# Side-chain swaps in a nanobody against fibrinogen-like protein A

The nanobody covered a surface of fibrinogen-like protein A from Antedon mediterranea where strands rich in aromatic and aliphatic side chains met a border of loops and helices. All structures were computer predictions, and each outcome was calculated from the modelled interface rather than measured.

Target sequence: MRDCGDILQYNPSANGGEYVIQPGDGEPEITVYCDMREDGGWMVIQRRQDGSVDFYRNWKKYKEGFGNVNTEFWLGNEQINRLTADGEFELLIEMTDHLNVMKIARYSLFRIGTEDSNYVLTISGYTATLETKVFPASCVNGSCLSQLQWRLVRPHTRHQQ

Starting nanobody: QVQLQESGGGLVQPGGSLRLSCAASGDFDRIAAVGWYRQAPGHQRELVAVKLVAMGLIYTESVKGRFTISRDNARKMVYLQMNSLKPEDTAVYYCNALRDSFLFFFGGEYGYWGQGTQVTVSS

Co-folded model of the target and the binder:
Amino acid sequence: MRDCGDILQYNPSANGGEYVIQPGDGEPEITVYCDMREDGGWMVIQRRQDGSVDFYRNWKKYKEGFGNVNTEFWLGNEQINRLTADGEFELLIEMTDHLNVMKIARYSLFRIGTEDSNYVLTISGYTATLETKVFPASCVNGSCLSQLQWRLVRPHTRHQQ
Amino acid sequence: QVQLQESGGGLVQPGGSLRLSCAASGDFDRIAAVGWYRQAPGHQRELVAVKLVAMGLIYTESVKGRFTISRDNARKMVYLQMNSLKPEDTAVYYCNALRDSFLFFFGGEYGYWGQGTQVTVSS
């Protein structure tokens, strides 16, 4: 299985959680968190929810990844490069701020280059929506950010475009 | 809290070069993304370049190969080196800084902003 979309396609009853995937590049397997949604299997590459993990890290930590995929984490620039090397991924970013304002940003193309390129971003097709949800805001470590998640999906595995 | 002040703008001939500087005061060490935007009269503010601590660089297509963004943490400075300038580059240039680099991806809505420096490229 190359990604969460393949897993959901193989097992339509698959639940959200940790999965082992192989991008097909001949390198070691990657453990990812799959968000199994009505519209497809999304790989979560970043999550913030409660401030338990410090995101003020150096280049090496951002290269390798940090945190815990079940709570707060960054997957790692090397792993994201491996996941997006063919350039066929969409990026979905969901954020809820301290005022319970939910924002969604979408990019129809997202790819990160190699370390030699300084992990150059290829990104396009921006759209955004603004939603307000009734939901208690919480402040952690002087921040009122309630939730922030980044998700990747192959467009060919999305349902109900 | 971070305060930003741009400098280095001016009048330059086409093909010339300028180096913009952005001096930061306050808690710059916690800034995870720095960037430059520009706004020409009658136009919306548009992205020029962004440098993310976590990830690579982004340049708008019209400046690729001509402009270079850089960051000096020791001096609390952000720079934009502009080479091969064109009349289309004429604008007010704004320095931008974000405490959370992931907020960059919401269309430039967030962060601390400078007051701007004018760049004029005319023959």

Residues were numbered sequentially along each chain, without an antibody numbering scheme. Every swap was made in the binder, and each variant was built on and compared with the current lead, initially the starting nanobody.

## 1. p.Leu52Tyr/p.Leu103Tyr

Binder Leu52 in CDR2 grazed target Leu121, and Leu103 in CDR3 rested against target Met95. The calculation disfavored the variant. It could not be placed reliably on the target, so no contacts explained the result. Either tyrosine may have been too bulky or polar for a leucine's place.

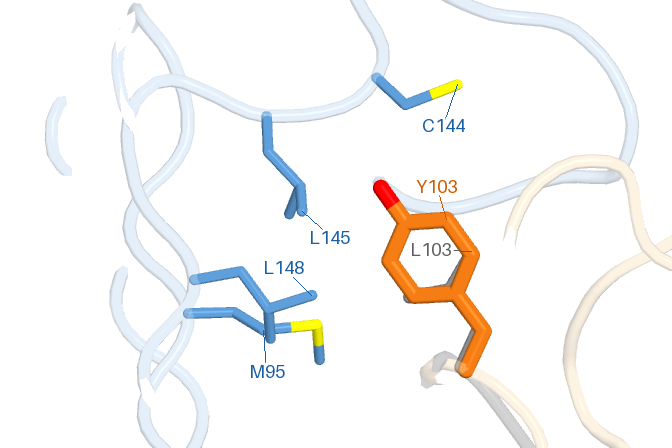
The p.Leu103Tyr site near target Met95 and Leu148, with the old side chain in gray, the new one in orange and target residues in blue. These views use one predicted model apiece and draw its polar contacts as dashes; the text goes by what most predictions agree on, which may be fewer bonds.

## 2. p.Ala54Gly/p.Met55Phe

In CDR2, Ala54 touched target Tyr62 and hydrogen-bonded through its backbone to target Asn77, while Met55 lay against target Trp74 and Trp150. This pair was favored and became the current lead.

Gly54 kept only the hydrogen bond, and the new phenylalanine met target Trp74, Ile112 and Leu121. Binder Val53 gained target Tyr56 and Tyr62, and binder Arg99 reached target Asn141. A rigid ring plausibly suited this hydrophobic patch, although neither swap was tested alone.

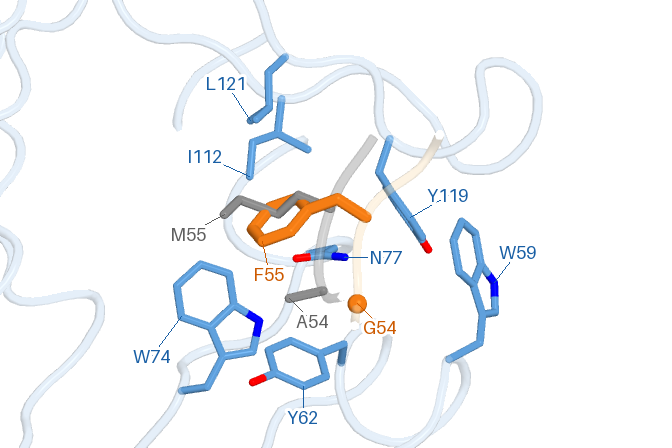
The p.Ala54Gly/p.Met55Phe swaps with target Tyr62, Trp74, Asn77, Ile112 and Leu121.

## 3. p.Gly54Tyr/p.Gly111Val

Binder Gly54 made its backbone bond to target Asn77, and Gly111 in CDR3 brushed target Val140. The variant was strongly disfavored.

Tyr54 kept that bond, touched target Arg57 and Tyr62, and hydrogen-bonded to the Arg57 backbone, whereas Val111 found no lasting partner. Binder Val53 lost both target tyrosines and binder Phe55 lost target Leu121, suggesting that the large ring made its contacts at its neighbors' expense.

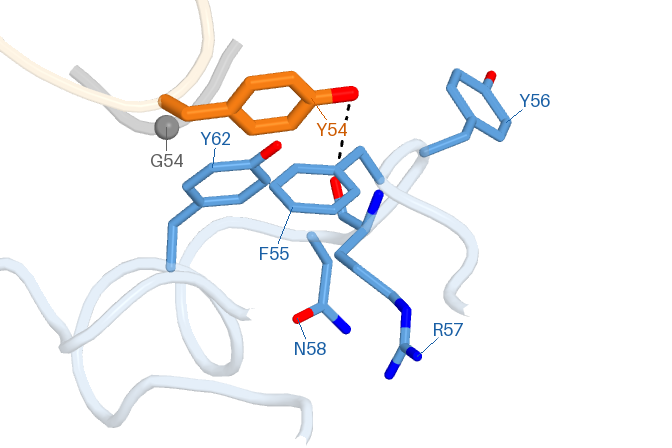
The p.Gly54Tyr site with target Tyr56, Arg57 and Tyr62.

## 4. p.Asp100Gln/p.Gly111Leu

Asp100 in CDR3 formed a salt bridge with target Arg48, and binder Gly111 lay just within reach of target Val140. The calculation disfavored these swaps by a wide margin and gave no dependable binding position. Losing the charge or replacing a flexible glycine could each have contributed.

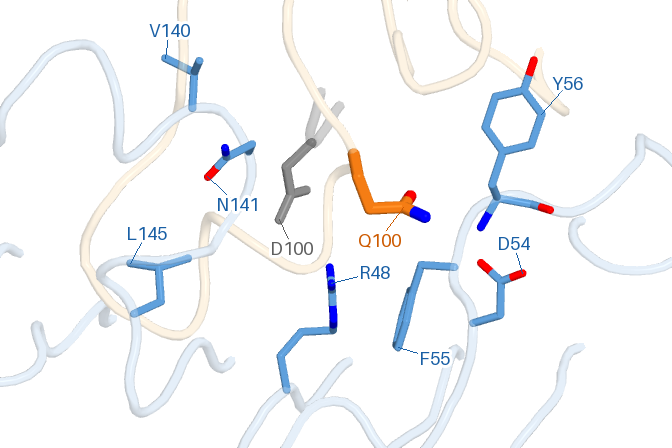
The p.Asp100Gln site near target Arg48 and Asn141, with the variant overlaid on the earlier design's pose.

## 5. p.Phe102Pro/p.Gly107Thr/p.Tyr112Leu

Within CDR3, Phe102 nestled among target Gln46, Phe55, Trp74, Leu148 and Trp150. Binder Gly107 skimmed target Tyr107 and Tyr126, and binder Tyr112 leaned on target Val140. The combination was disfavored.

The nanobody shifted, leaving Pro102 against target Tyr62, Thr107 against target Met95 and Leu112 without a regular partner. Binder Leu103 moved onto the two target tryptophans, and the Arg48 salt bridge disappeared. Proline probably could not fill the space the ring had vacated.

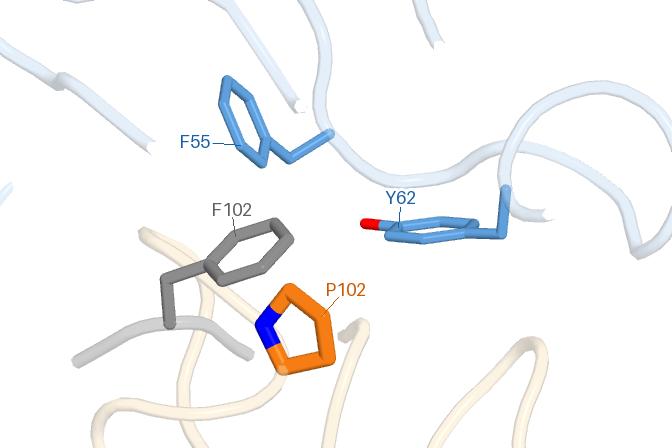
The p.Phe102Pro site with target Phe55 and Tyr62, with the earlier binder overlaid on the new pose.

## 6. p.Leu98Phe/p.Tyr112Lys

Both CDR3 residues touched target Val140, Leu98 lightly and Tyr112 more fully. The calculation disfavored their replacement. Neither new side chain held a contact, and binder Arg99 left target Asn141, although binder Phe106 gained a backbone bond to target Tyr126. Lysine was probably a poorer cover for valine than an aromatic ring.

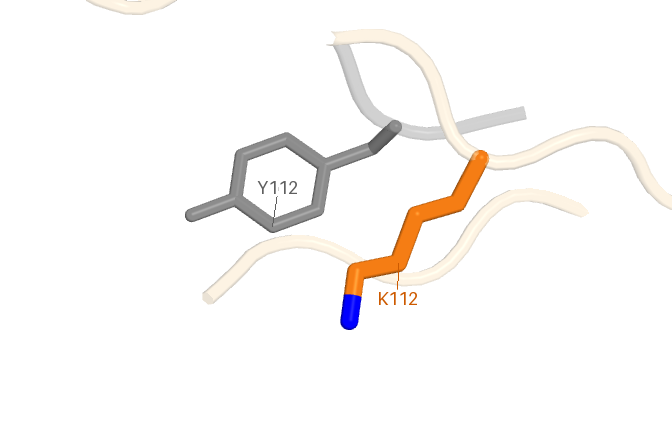
The p.Tyr112Lys site, with the earlier binder overlaid on the new pose and no target residue near enough to draw.

## 7. p.Phe55Met/p.Gly56Leu/p.Gly107Phe

Binder Phe55 sat against target Trp74, Ile112 and Leu121, and Gly56 shared a backbone hydrogen bond with target Asn118. Binder Gly107 lightly touched target Tyr107 and Tyr126. This variant was heavily disfavored, and its placement was uncertain. Large side chains at two glycines beside the target may have prevented a close approach.

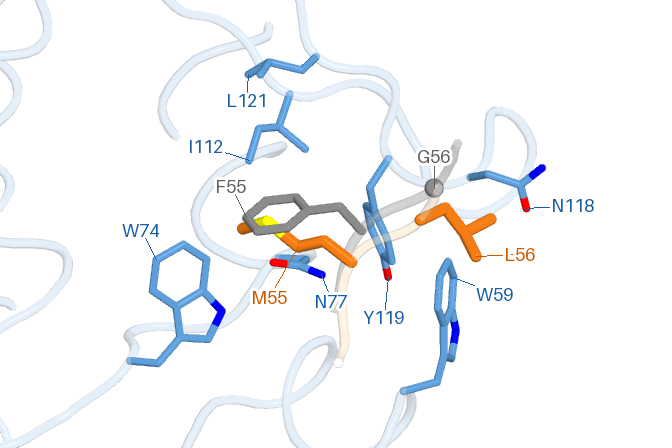
The p.Phe55Met/p.Gly56Leu swaps with target Trp74, Ile112, Asn118 and Leu121.

## 8. p.Leu98Met/p.Leu103Pro/p.Tyr112Lys

All three CDR3 residues bordered target Val140, Leu98 only marginally, and Leu103 also touched target Met95. The calculation strongly disfavored the set. No trustworthy complex emerged, but proline may have distorted the loop while lysine removed nonpolar cover.

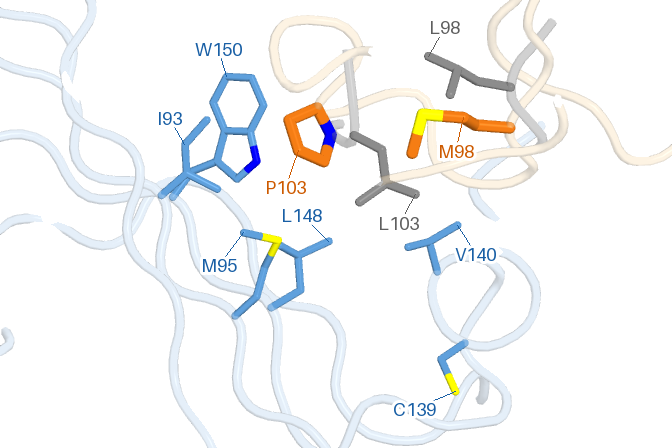
The p.Leu98Met/p.Leu103Pro swaps with target Met95, Val140 and Leu148.

## 9. p.Asp100Tyr/p.Gly107Leu

Binder Asp100 paired with target Arg48, and Gly107 made glancing contact with target Tyr107 and Tyr126. By a large margin, the variant was disfavored. Its position on the target was unresolved, so loss of the charge could not be separated from crowding at either site.

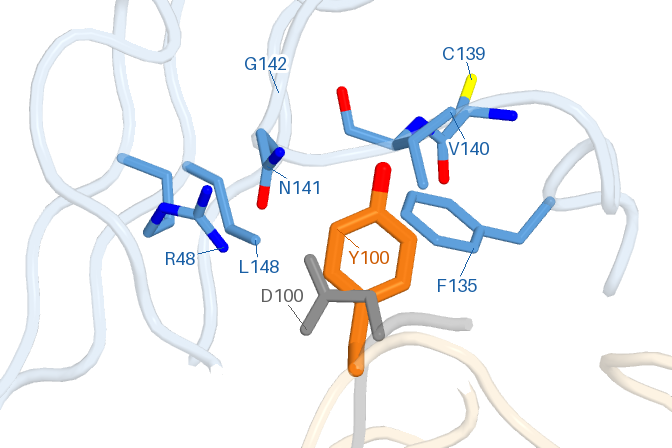
The p.Asp100Tyr site with target Arg48, Val140 and Asn141.

## 10. p.Asp29Ser/p.Arg30Lys/p.Phe102Ile

In CDR1, the Asp29 backbone hydrogen-bonded to target Tyr56, while Arg30 lay on that ring and formed a salt bridge with target Asp54. Binder Phe102 occupied the pocket beside target Trp74 and Trp150. The calculation disfavored these swaps.

Ser29 and Lys30 both disengaged, so positive charge alone apparently did not replace arginine's flat guanidinium group. Ile102 touched target Ile93, Leu148 and Trp150 but missed Gln46, Phe55 and Trp74, suggesting an underfilled pocket.

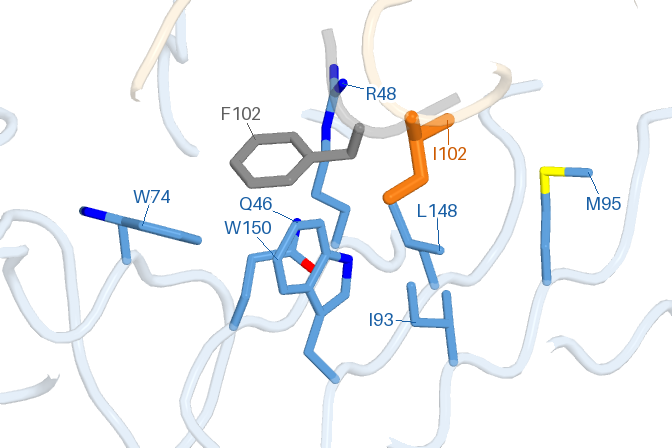
The p.Phe102Ile site with target Trp74, Ile93, Leu148 and Trp150.

## 11. p.Ser101Trp/p.Phe102Trp

Ser101 in CDR3 had no consistent partner, while Phe102 contacted target Gln46, Phe55, Trp74, Leu148 and Trp150. The calculation favored this variant, making it the current lead.

Trp101 hydrogen-bonded to target Tyr62 and pressed against Tyr62, Trp74 and Trp150, while Trp102 retained target Leu148 and Trp150. Two indoles probably covered the aromatic cluster more completely than one phenyl ring. The gain came despite losing the bridge from binder Asp100 to target Arg48, which was therefore dispensable here.

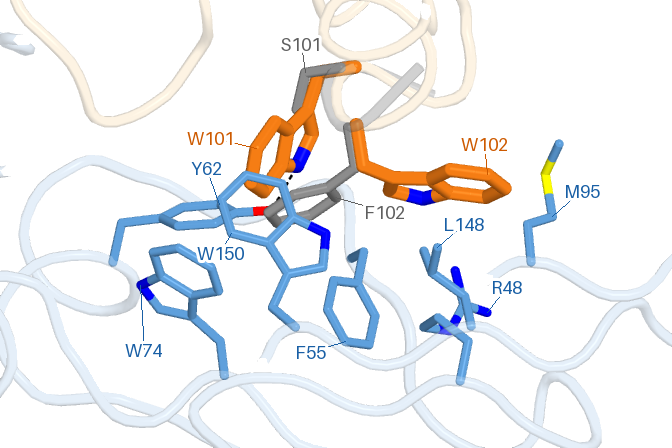
The p.Ser101Trp/p.Phe102Trp swaps with target Tyr62, Trp74, Leu148 and Trp150.

## 12. p.Arg30Lys/p.Phe55Met/p.Trp101Leu

Binder Arg30 engaged target Asp54 and Tyr56, and binder Phe55 touched target Trp74, Ile112 and Leu121. Binder Trp101 lay among target Tyr62, Trp74 and Trp150. The result was strongly disfavored.

Lys30 and Leu101 held no contacts, Met55 returned to target Trp74 and Trp150, and binder Trp102 lost target Trp150. Each swap removed a flat group, which may have mattered on this aromatic surface.

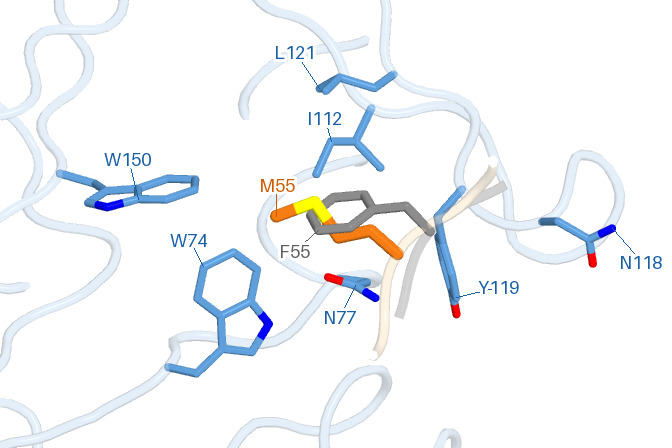
The p.Phe55Met site with target Trp74, Ile112, Leu121 and Trp150.

## 13. p.Ile31Val/p.Phe105Thr

Ile31 in CDR1 grazed target Tyr56. Phe105 in CDR3 sat among target Ile93, Tyr107, Leu121, Ile123 and Trp150, with a backbone bond to Tyr107. The calculation disfavored the pair sharply.

Val31 behaved like isoleucine. Thr105 kept the backbone bond but no longer reached target Leu121 or Ile123, and binder Gly107 lost a backbone bond to target Tyr126. The small, polar threonine likely left a hydrophobic pocket partly empty.

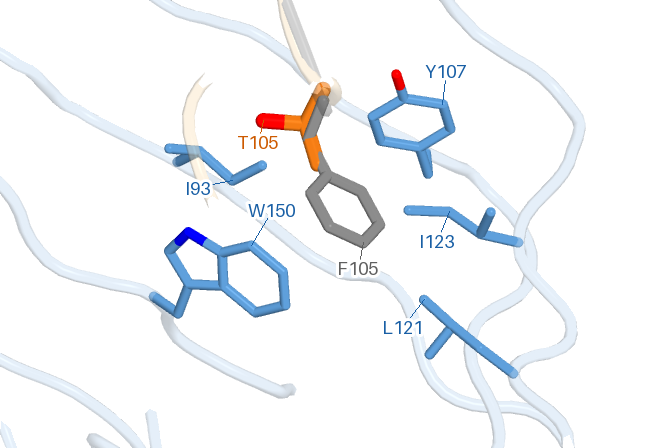
The p.Phe105Thr site with target Ile93, Tyr107, Leu121, Ile123 and Trp150.

## 14. p.Asp29Gln/p.Gly54Ala

Binder Asp29 and Gly54 made backbone hydrogen bonds to target Tyr56 and Asn77, respectively. These swaps were favored and carried forward in the current lead.

Gln29 only brushed Tyr56. Ala54 kept its bond and recovered target Tyr62, while binder Phe55 added target Trp150. A methyl group seemed to fit without disturbing its neighbors, hinting that variant 2 owed more to its phenylalanine than its glycine.

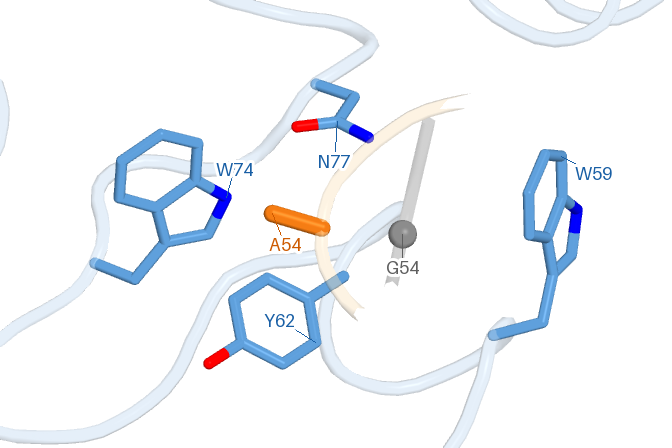
The p.Gly54Ala site with target Tyr62, Trp74 and Asn77.

## 15. p.Ile31Val/p.Val53Leu/p.Ile58Leu

Binder Ile31 skimmed target Tyr56, while in CDR2, Val53 touched target Tyr62 and Ile58 rested on target Leu121. The calculation favored the trio, which became the current lead.

Leu53 spanned both target tyrosines, Val31 still grazed Tyr56, and Leu58 loosened its contact with Leu121. The longer reach at position 53 was the likeliest benefit. Val31 being tolerated here also pointed to Thr105 as the liability in variant 13.

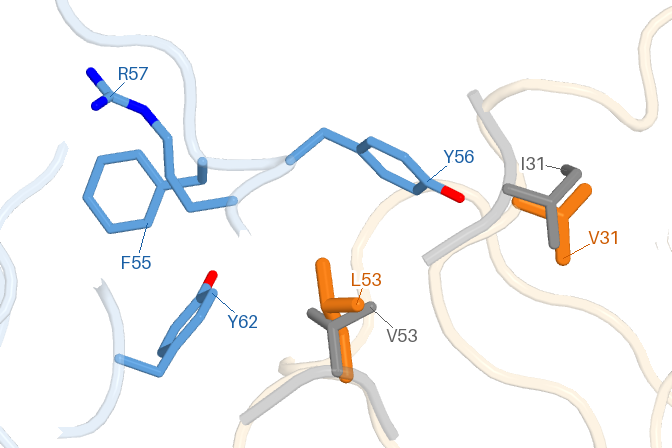
The p.Ile31Val/p.Val53Leu swaps with target Tyr56 and Tyr62.

## 16. p.Trp101Ala/p.Trp102Phe

Binder Trp101 engaged target Tyr62, Trp74 and Trp150, and Trp102 touched target Arg48, Phe55, Leu148 and Trp150. The variant was strongly disfavored by the calculation.

Ala101 lost contact, while Phe102 resumed its earlier pocket and the salt bridge to target Arg48 returned. Binder Arg30 and Ala32 left target Tyr56, and binder Gly56 lost its bond to target Asn118. The restored bridge apparently could not compensate for the reduced aromatic cover.

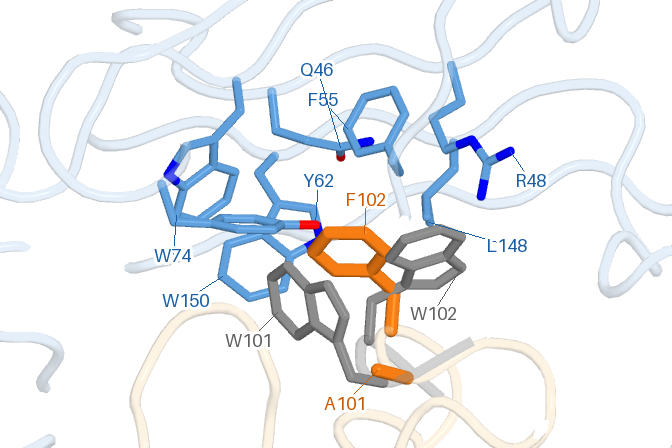
The p.Trp101Ala/p.Trp102Phe swaps with target Arg48, Tyr62, Trp74 and Trp150.

## The best design and the target's preferences

Variant 15 was the best overall and was strongly favored over the start, with a confidently predicted interface. It carried p.Asp29Gln/p.Ile31Val/p.Val53Leu/p.Met55Phe/p.Ile58Leu/p.Ser101Trp/p.Phe102Trp.

Final nanobody: QVQLQESGGGLVQPGGSLRLSCAASGDFQRVAAVGWYRQAPGHQRELVAVKLLAFGLLYTESVKGRFTISRDNARKMVYLQMNSLKPEDTAVYYCNALRDWWLFFFGGEYGYWGQGTQVTVSS

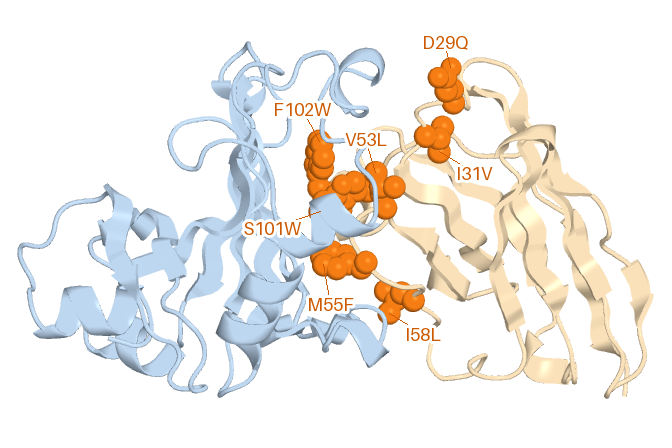
The whole final complex, with the target in pale blue, the binder in pale orange and side chains differing from the start as orange spheres.

The predictions favored large aromatic side chains around target Trp74 and Trp150: phenylalanine at binder positions 55 and 105 and tryptophan at 101 and 102. Beside them, they favored binder Leu53 across target Tyr56 and Tyr62, a small residue at 54, and Leu103 against target Met95 and Val140. At the rim, the favored designs kept binder Arg30 paired with target Asp54. Binder Phe106, beside target Ile93 and Met95, and Glu109, paired with target Lys103, also held the modelled interface but were never varied.

The predictions disfavored variants that shrank the central rings, put proline at binder position 102 or 103, enlarged binder Gly56, Gly107 or Gly111, or replaced binder Arg30, Asp100 or Tyr112. Because swaps always came in groups, these individual preferences remained inferences. Overall, the calculation favored covering the aromatic cluster, even at the cost of a salt bridge.